Side-chain replacements in a minibinder against a bacterial anti-sigma factor antagonist

A helix-borne lysine, with a long aliphatic stem and a charged tip, is the most distinctive residue of this site on a bacterial anti-sigma factor antagonist. Beside it lies a mostly helical surface of leucine, valine and methionine, interspersed with small residues. All structures and binding outcomes described here are computed, and none has been tested by experiment.

Target sequence: MQIQDRKVDDILVVQPLEKRIDASVATEFKGKMVDWINTGSTRIVLDLSNVDFIDSSGLGAIVSSLKTIGNNGDLVISGIKETVMSLFRLTRMNRVFQIFSSEQEAIQALSKR

Starting binder, 72 residues: QNSLKEISEEFKKLVREKIGASGENSIAMYLGEFDGKLFFAFFDEGEVHVFASADPLDPSKIEEYTLEEFLQ

Predicted complex (target, then binder):
């Protein structure tokens, strides 16, 4: 699974380069998120701007990452496409995650916290 | 020993029966293993239900959580 990551101050920006986050990659994606969280990167922007599709396994990995952070940080989402947003609405995950139109807006929001 | 995929399907079936869901129209999402228990979220009729079990084939060991309780 190809993922770009970068730091802006204490914020980790994670950008999957895959078009799909589904059962074929969900375990690997969760594993990378857990590794980052366990090494201290607990304020995360997940940029989904390259992602055209997420299934329930992919969404479960994203929710599981938020659980792993717990009270020690935050996970916000940017760049979500309408196909993926439909799954978030159907599962009420749009009420759980703060969602921004751009990485810059998401980074700014986490910086005020 | 059942595979994680097989356990997930049987667990989904037991939970759907427990909550009276229509089954095939609900979305089930595996959330992972925490504290030795397998966690699942079920989305039915606009509601989110979180369930866990240390033994997903034993209905007496199914525990229910709100999404907020799970995320704490």
């Amino acid at each position: 699974m190809q993922i770009q990551d970068r730091k802006v101050d204490d914020i980790l920006v994670v950008q999957p380069l895959e078009k799909r986050i589904d059962a074929s990659v969900a375990t690997e994606f969760k594993g990378k998120m857990v590794d980052w969280i366990n090494t201290g990167s607990t304020r995360i922007v997940l940029d989904l701007s390259n992602v055209d599709f997420i299934d329930s396994s992919g969404l479960g990995a994203i929710v599981s990452s938020l659980k792993t952070i717990g009270n020690n940080g935050d996970l916000v989402i940017s760049g979500i496409k309408e196909t993926v947003m439909s799954l978030f609405r159907l599962t009420r995950m749009n009420r759980v995650f703060q969602i921004f139109s751009s990485e810059q807006e998401a980074i700014q929001a986490l910086s005020k916290r | 020993q059942n595979s994680l995929k097989e356990i997930s399907e049987e667990f989904k079936k037991l939970v759907r029966e427990k909550i009276g869901a229509s089954g095939e129209n609900s979305i089930a999402m595996y959330l992972g293993e925490f504290d030795g228990k397998l966690f699942f979220a079920f989305f039915d009729e606009g509601e989110v239900h979180v369930f866990a079990s240390a033994d997903p084939l034993d209905p007496s060991k199914i525990e229910e959580y709100t999404l907020e309780e799970f995320l704490q």

The binder's first strand lays I27 against target L90 and T91, M29 against L59 and G60, L31 against V63, and F34 against K67. Binder F43 and V48 meet the target's T91–M93 stretch, while F70 and L71, on the second helix, meet target K67 and L66. Each trial modifies the reference, meaning the best design so far, and is compared with it. All replacements are in the binder.

The first trial is G46D/L71V. Loop residue G46 makes a backbone hydrogen bond to target R92, and L71 rests on target L66. After these replacements, the binder is predicted to hold the target more loosely than the reference does. The variant cannot be placed reliably. The loop may need glycine's flexibility, or valine may be too short to reach L66; the trial cannot separate the two.

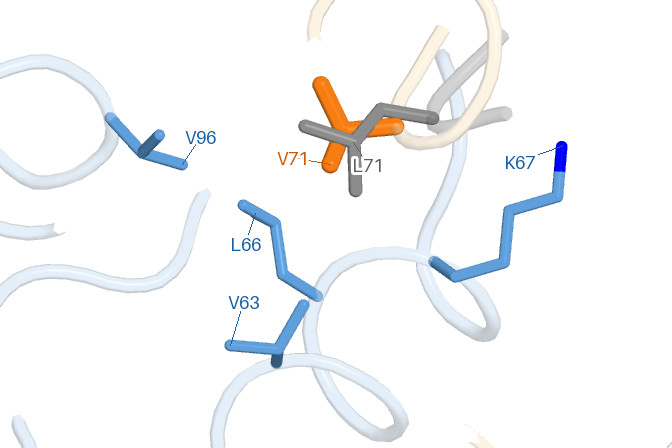
L71V near target V63, L66, K67 and V96, with the old side chain in gray, the new one in orange and target residues in blue. These views use one predicted model apiece and draw its polar contacts as dashes; the text follows the consensus of the predictions, so the two can differ.

S8V/S26D alters a serine in the first helix and another in a loop, neither in steady contact with the target. In the computation, the pair appears to be neutral. The new residues also stay clear of the target, which probably explains the indifference, and they are not retained.

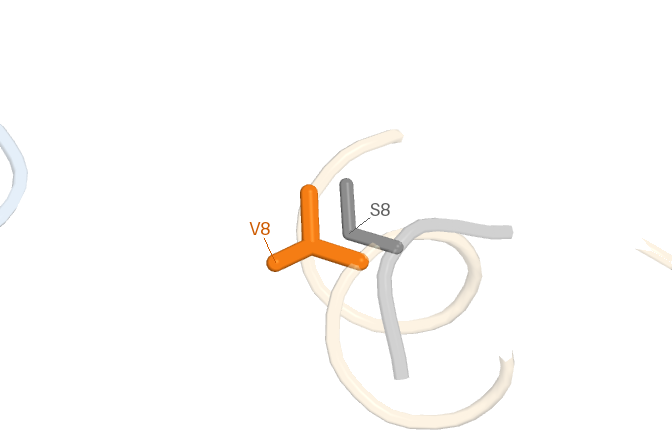
S8V, with no target residue close enough to be drawn.

F70D replaces a ring that lies against target K67, at a position that also makes a backbone hydrogen bond to it. According to the prediction, this variant binds far worse than the reference. No dependable pose emerges. Aspartate could in principle pair with the lysine's charge, but that seems a poor exchange for a ring covering its stem.

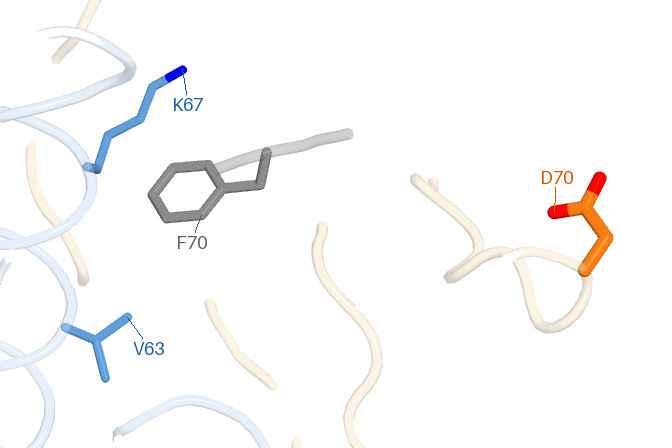
F70D laid onto the earlier design's pose, beside target V63 and K67.

F70W/Q72Y changes the same ring together with the terminal Q72, which only grazes target K67. Applied to this binder, it yields a looser predicted complex. W70 keeps both interactions with K67 and adds target V63, while Y72 brushes target N71. These contacts do not account for the decline, and either replacement could be responsible.

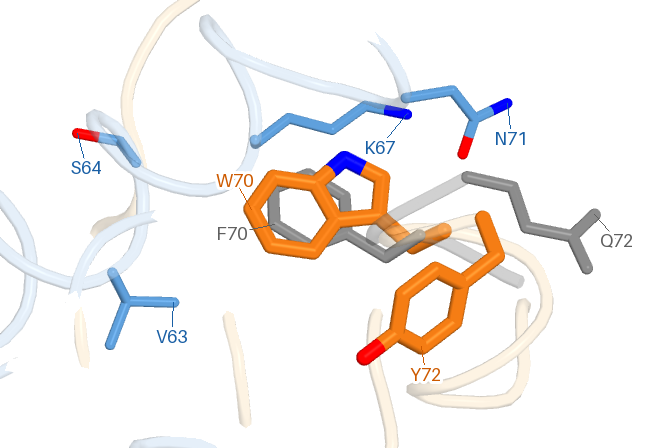
F70W/Q72Y with target V63, S64, K67 and N71.

V48N places an amide on the third strand, where valine leans on target R92. What it does, in the model, is leave binding about as it was. N48 hydrogen-bonds to the backbone of target T91, and binder F43 trades target M93 for L90. The gains and losses plausibly cancel, and V48 stays.

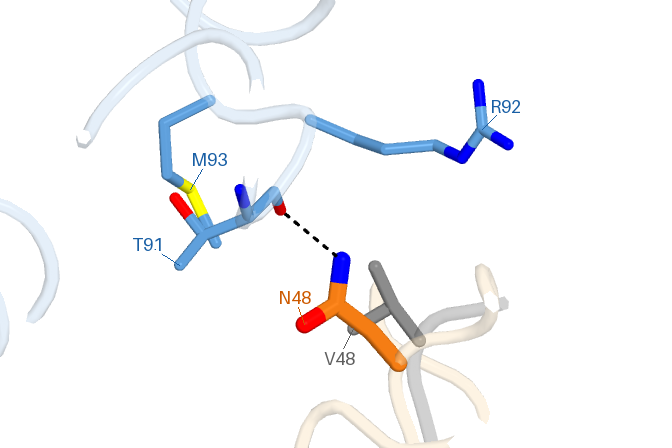
V48N with target T91, R92 and M93.

F70L puts an aliphatic side chain in place of the ring on target K67. The predicted effect on binding is strongly negative. The binder has no trustworthy placement, suggesting that hydrophobicity alone is insufficient and that a flat aromatic face suits the lysine better.

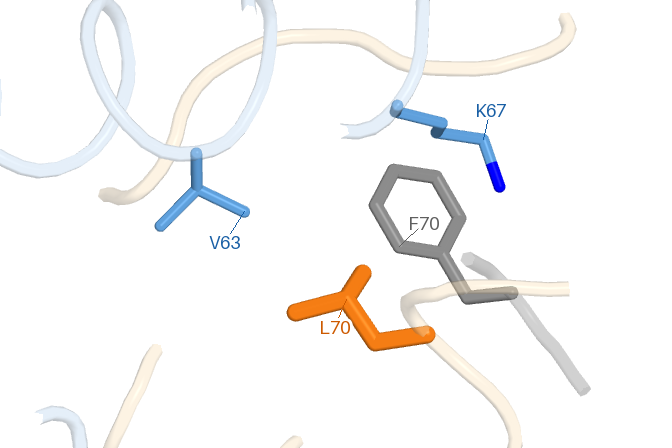
F70L beside target V63 and K67.

F70K substitutes a lysine for that same contact with target K67. After the replacement, the binder's modelled hold is far looser than that of the reference. Its position is again uncertain. Charge repulsion may contribute, but loss of the ring is the feature shared with the aspartate and leucine variants.

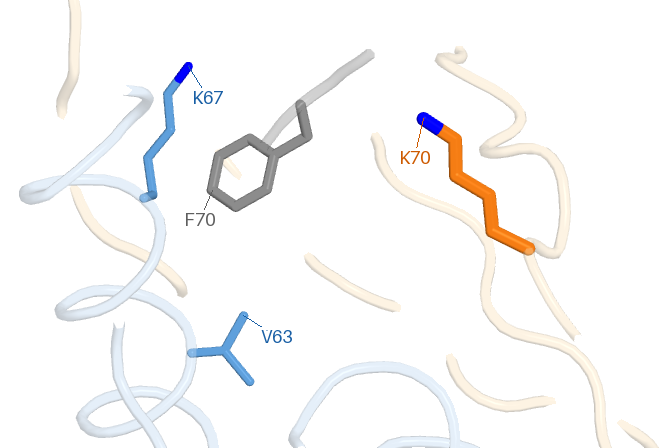
F70K laid onto the earlier design's pose, beside target V63 and K67.

M29S/F34Y acts on the first strand, where M29 covers target L59 and G60 and F34 meets target K67. The pair appears to boost predicted binding and becomes the reference. S29 hydrogen-bonds to the backbone of target S56, and Y34 remains on K67. Binder I27 gains target S56 and binder F43 gains L59, while V48 leaves R92. A smaller residue may let the strand settle closer to the helix, though neither replacement is isolated.

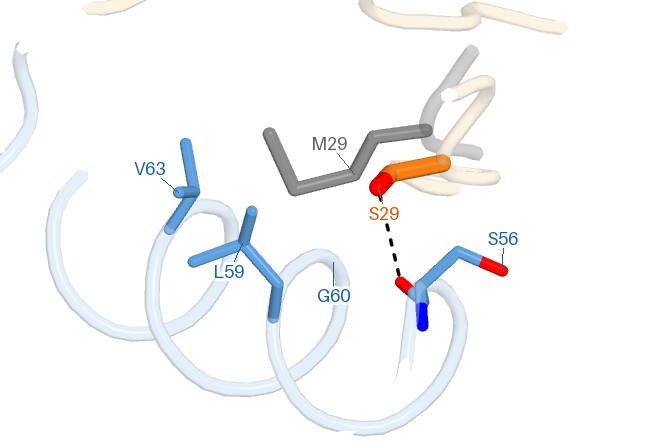
M29S with target S56, L59, G60 and V63.

D44F changes a second-strand residue that has no steady target contact. According to the prediction, the variant binds far better than the reference, and it is carried forward. F44 makes no steady contact either, so the interface offers no direct explanation. One possibility is that phenylalanine, which favors strands more than aspartate does, steadies the sheet that presents F43.

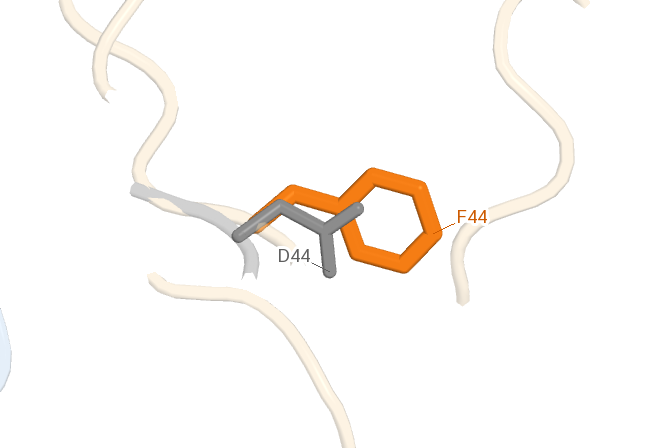
D44F, with no target residue close enough to be drawn.

V48F enlarges a residue that by now sits clear of the target. It yields a far looser binder in the prediction. F48 reaches target L59, T91 and M93, the very residues binder F43 contacts, and F43 loses L59. A hydrogen bond from binder Y34 to target K30 also disappears. The two rings probably compete for one patch, whereas the smaller asparagine was tolerated in the earlier background.

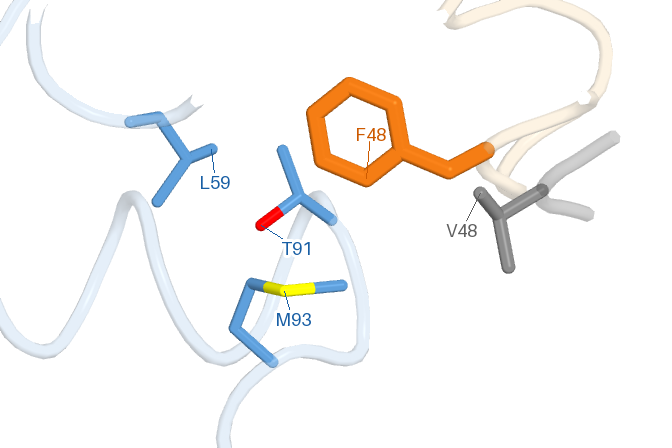
V48F with target L59, T91 and M93.

F70Y/L71I alters the second helix, where F70 lies on target K67 and L71 currently touches both L66 and K67. What the pair does is boost computed binding, making it the new reference. Y70 preserves both K67 interactions and adds target S64, while I71 keeps only L66. Binder L31 gains packing against target G60 and S64, and binder L67 reaches target V96. The interface seems to close more snugly, but the credit cannot be divided.

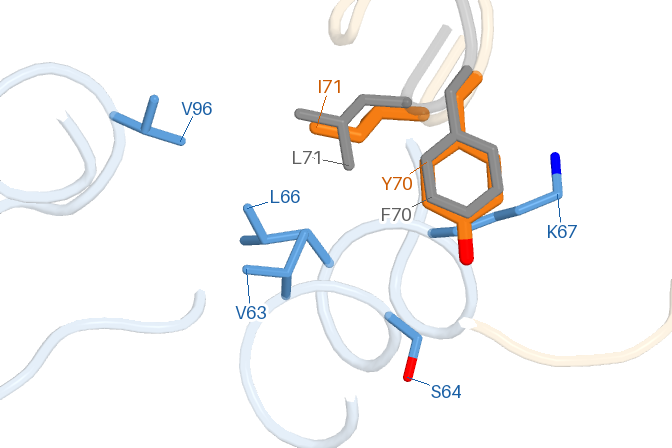
F70Y/L71I with target V63, S64, L66, K67 and V96.

Y34K exchanges the first strand's ring on target K67 for a lysine. The modelled effect on binding is strongly negative. K34 has no lasting contact with the target. The likely causes are the missing ring and a positive charge placed near target K30 and K67.

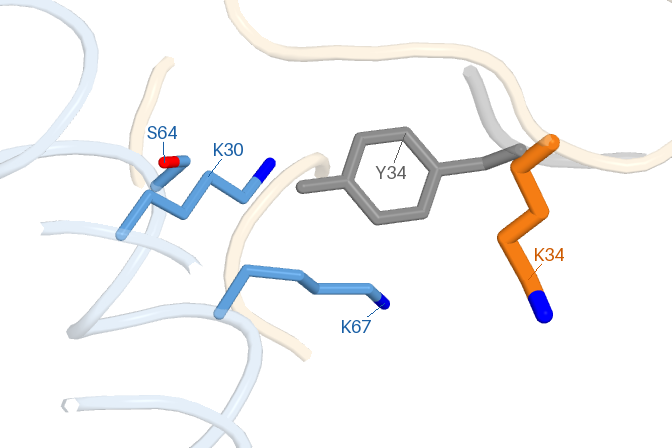
Y34K with target K30, S64 and K67.

L67W/Y70F changes binder L67, which rests on target V96, and Y70, which spans target S64 and K67. After these replacements, the binder is expected to hold on far more loosely than the reference. W67 touches V63 as well as V96, and binder I27 gains target L90, but F70 loses S64 and binder L31 loses G60. The bulky indole may prop the interface open, or the missing hydroxyl may matter.

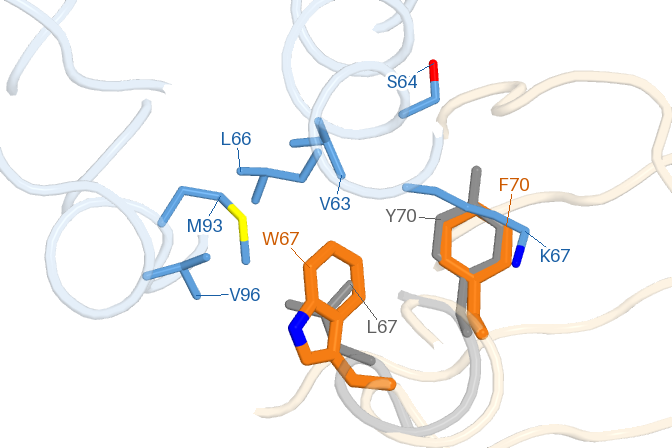
L67W/Y70F with target V63, S64, L66, K67, M93 and V96.

F43T/I71F shrinks the residue covering target L59, T91 and M93 and enlarges the one on target L66. In the computation, it appears to compromise binding severely. T43 retains only T91, whereas F71 spreads over V63, L66, K67 and V96. Binder I27 and S29 gain some packing, but L31 loses target G60 and its backbone hydrogen bonds to K30 and S64. An emptied patch and a crowded helix could each unseat the first strand.

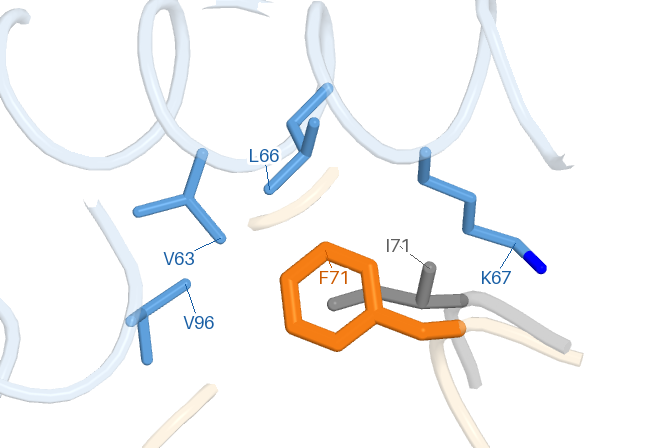
I71F with target V63, L66, K67 and V96.

Y70Q/Q72N replaces the ring on target S64 and K67 and shortens the terminal residue, which skims target K67 and N71. According to the prediction, the variant binds far worse than the reference. Its placement is unresolved. Q72N is not isolated, but the result matches those of the other non-aromatic residues at position 70.

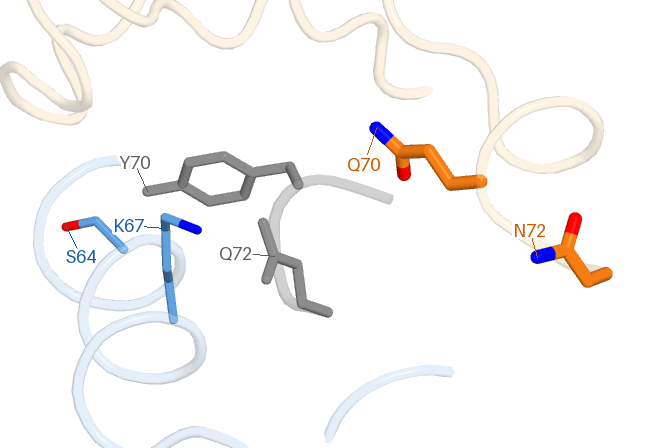
Y70Q/Q72N laid onto the earlier design's pose, beside target S64 and K67.

S29V/I71V changes the serine bonded to the backbone of target S56 and the isoleucine on target L66. It yields a far looser predicted binder. No reliable arrangement is found. Valine has no hydroxyl to offer at 29 and a shorter reach at 71, and either may contribute. Both trials containing V71 fare poorly, though each includes another replacement.

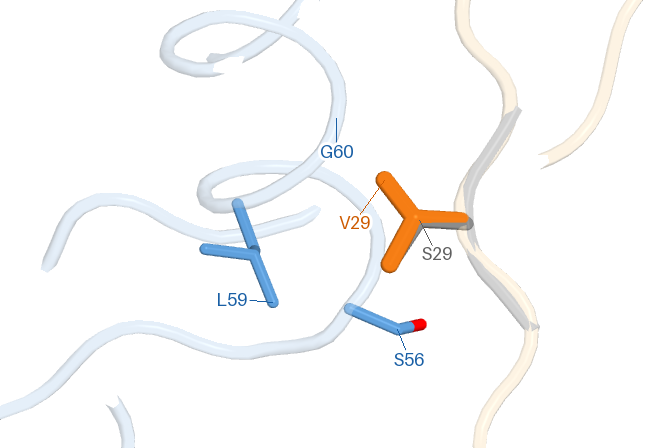
S29V laid onto the earlier design's pose, beside target S56, L59 and G60.

Y34F/Y70F removes the hydroxyls from the two rings on target K67, of which Y70 also touches S64. What this does is sharply reduce predicted binding. Both rings stay on K67 and binder I27 gains target S56, but F70 and binder L31 both lose packing against S64. At least one hydroxyl therefore seems important in this background, perhaps by helping to seat the binder.

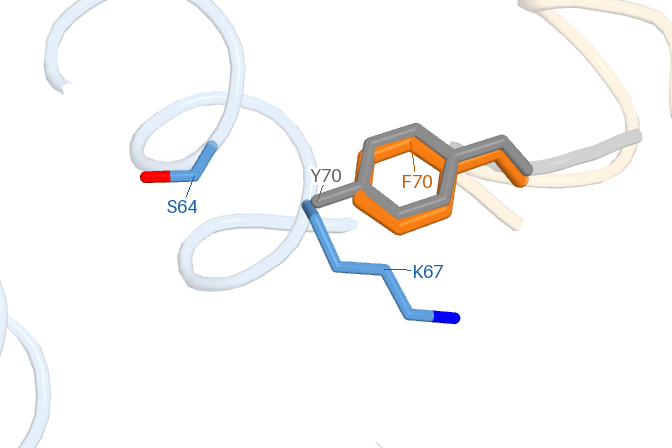
Y70F with target S64 and K67.

The best design overall carries M29S/F34Y/D44F/F70Y/L71I. It is predicted to bind far better than the starting binder, and its interface is modelled with confidence.

Final sequence: QNSLKEISEEFKKLVREKIGASGENSIASYLGEYDGKLFFAFFFEGEVHVFASADPLDPSKIEEYTLEEYIQ

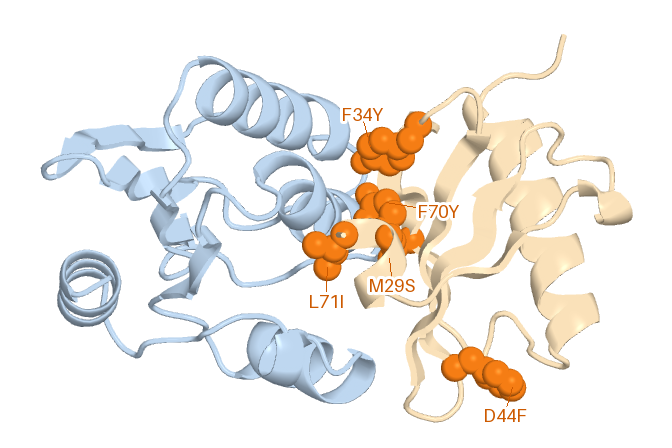
The final complex, with the target in pale blue, the binder in pale orange and the side chains that differ from the start as orange spheres.

The predictions favor aromatic rings at binder positions 34 and 70 against target K67, preferably tyrosines. The best design anchors its first strand through S29, bonded to the backbone of target S56, and L31, which covers G60, V63 and S64 and makes backbone hydrogen bonds to K30 and S64. It sets one large hydrophobic residue, F43, on target L59, T91 and M93, and keeps G46 for a backbone hydrogen bond to R92. Medium aliphatic side chains at binder 67 and 71 appear to suit target V96 and L66. Phenylalanine is strongly favored over aspartate at 44, despite making no steady contact.

The predictions argue against a non-aromatic residue at 70, lysine at 34 and a second ring at 48. On evidence from paired replacements only, they also discourage tryptophan at 67 or 70, threonine at 43, aspartate at 46, valine at 29, and valine or phenylalanine at 71. Extra bulk that displaces existing contacts tends to weaken predicted binding, even when it touches more of the target.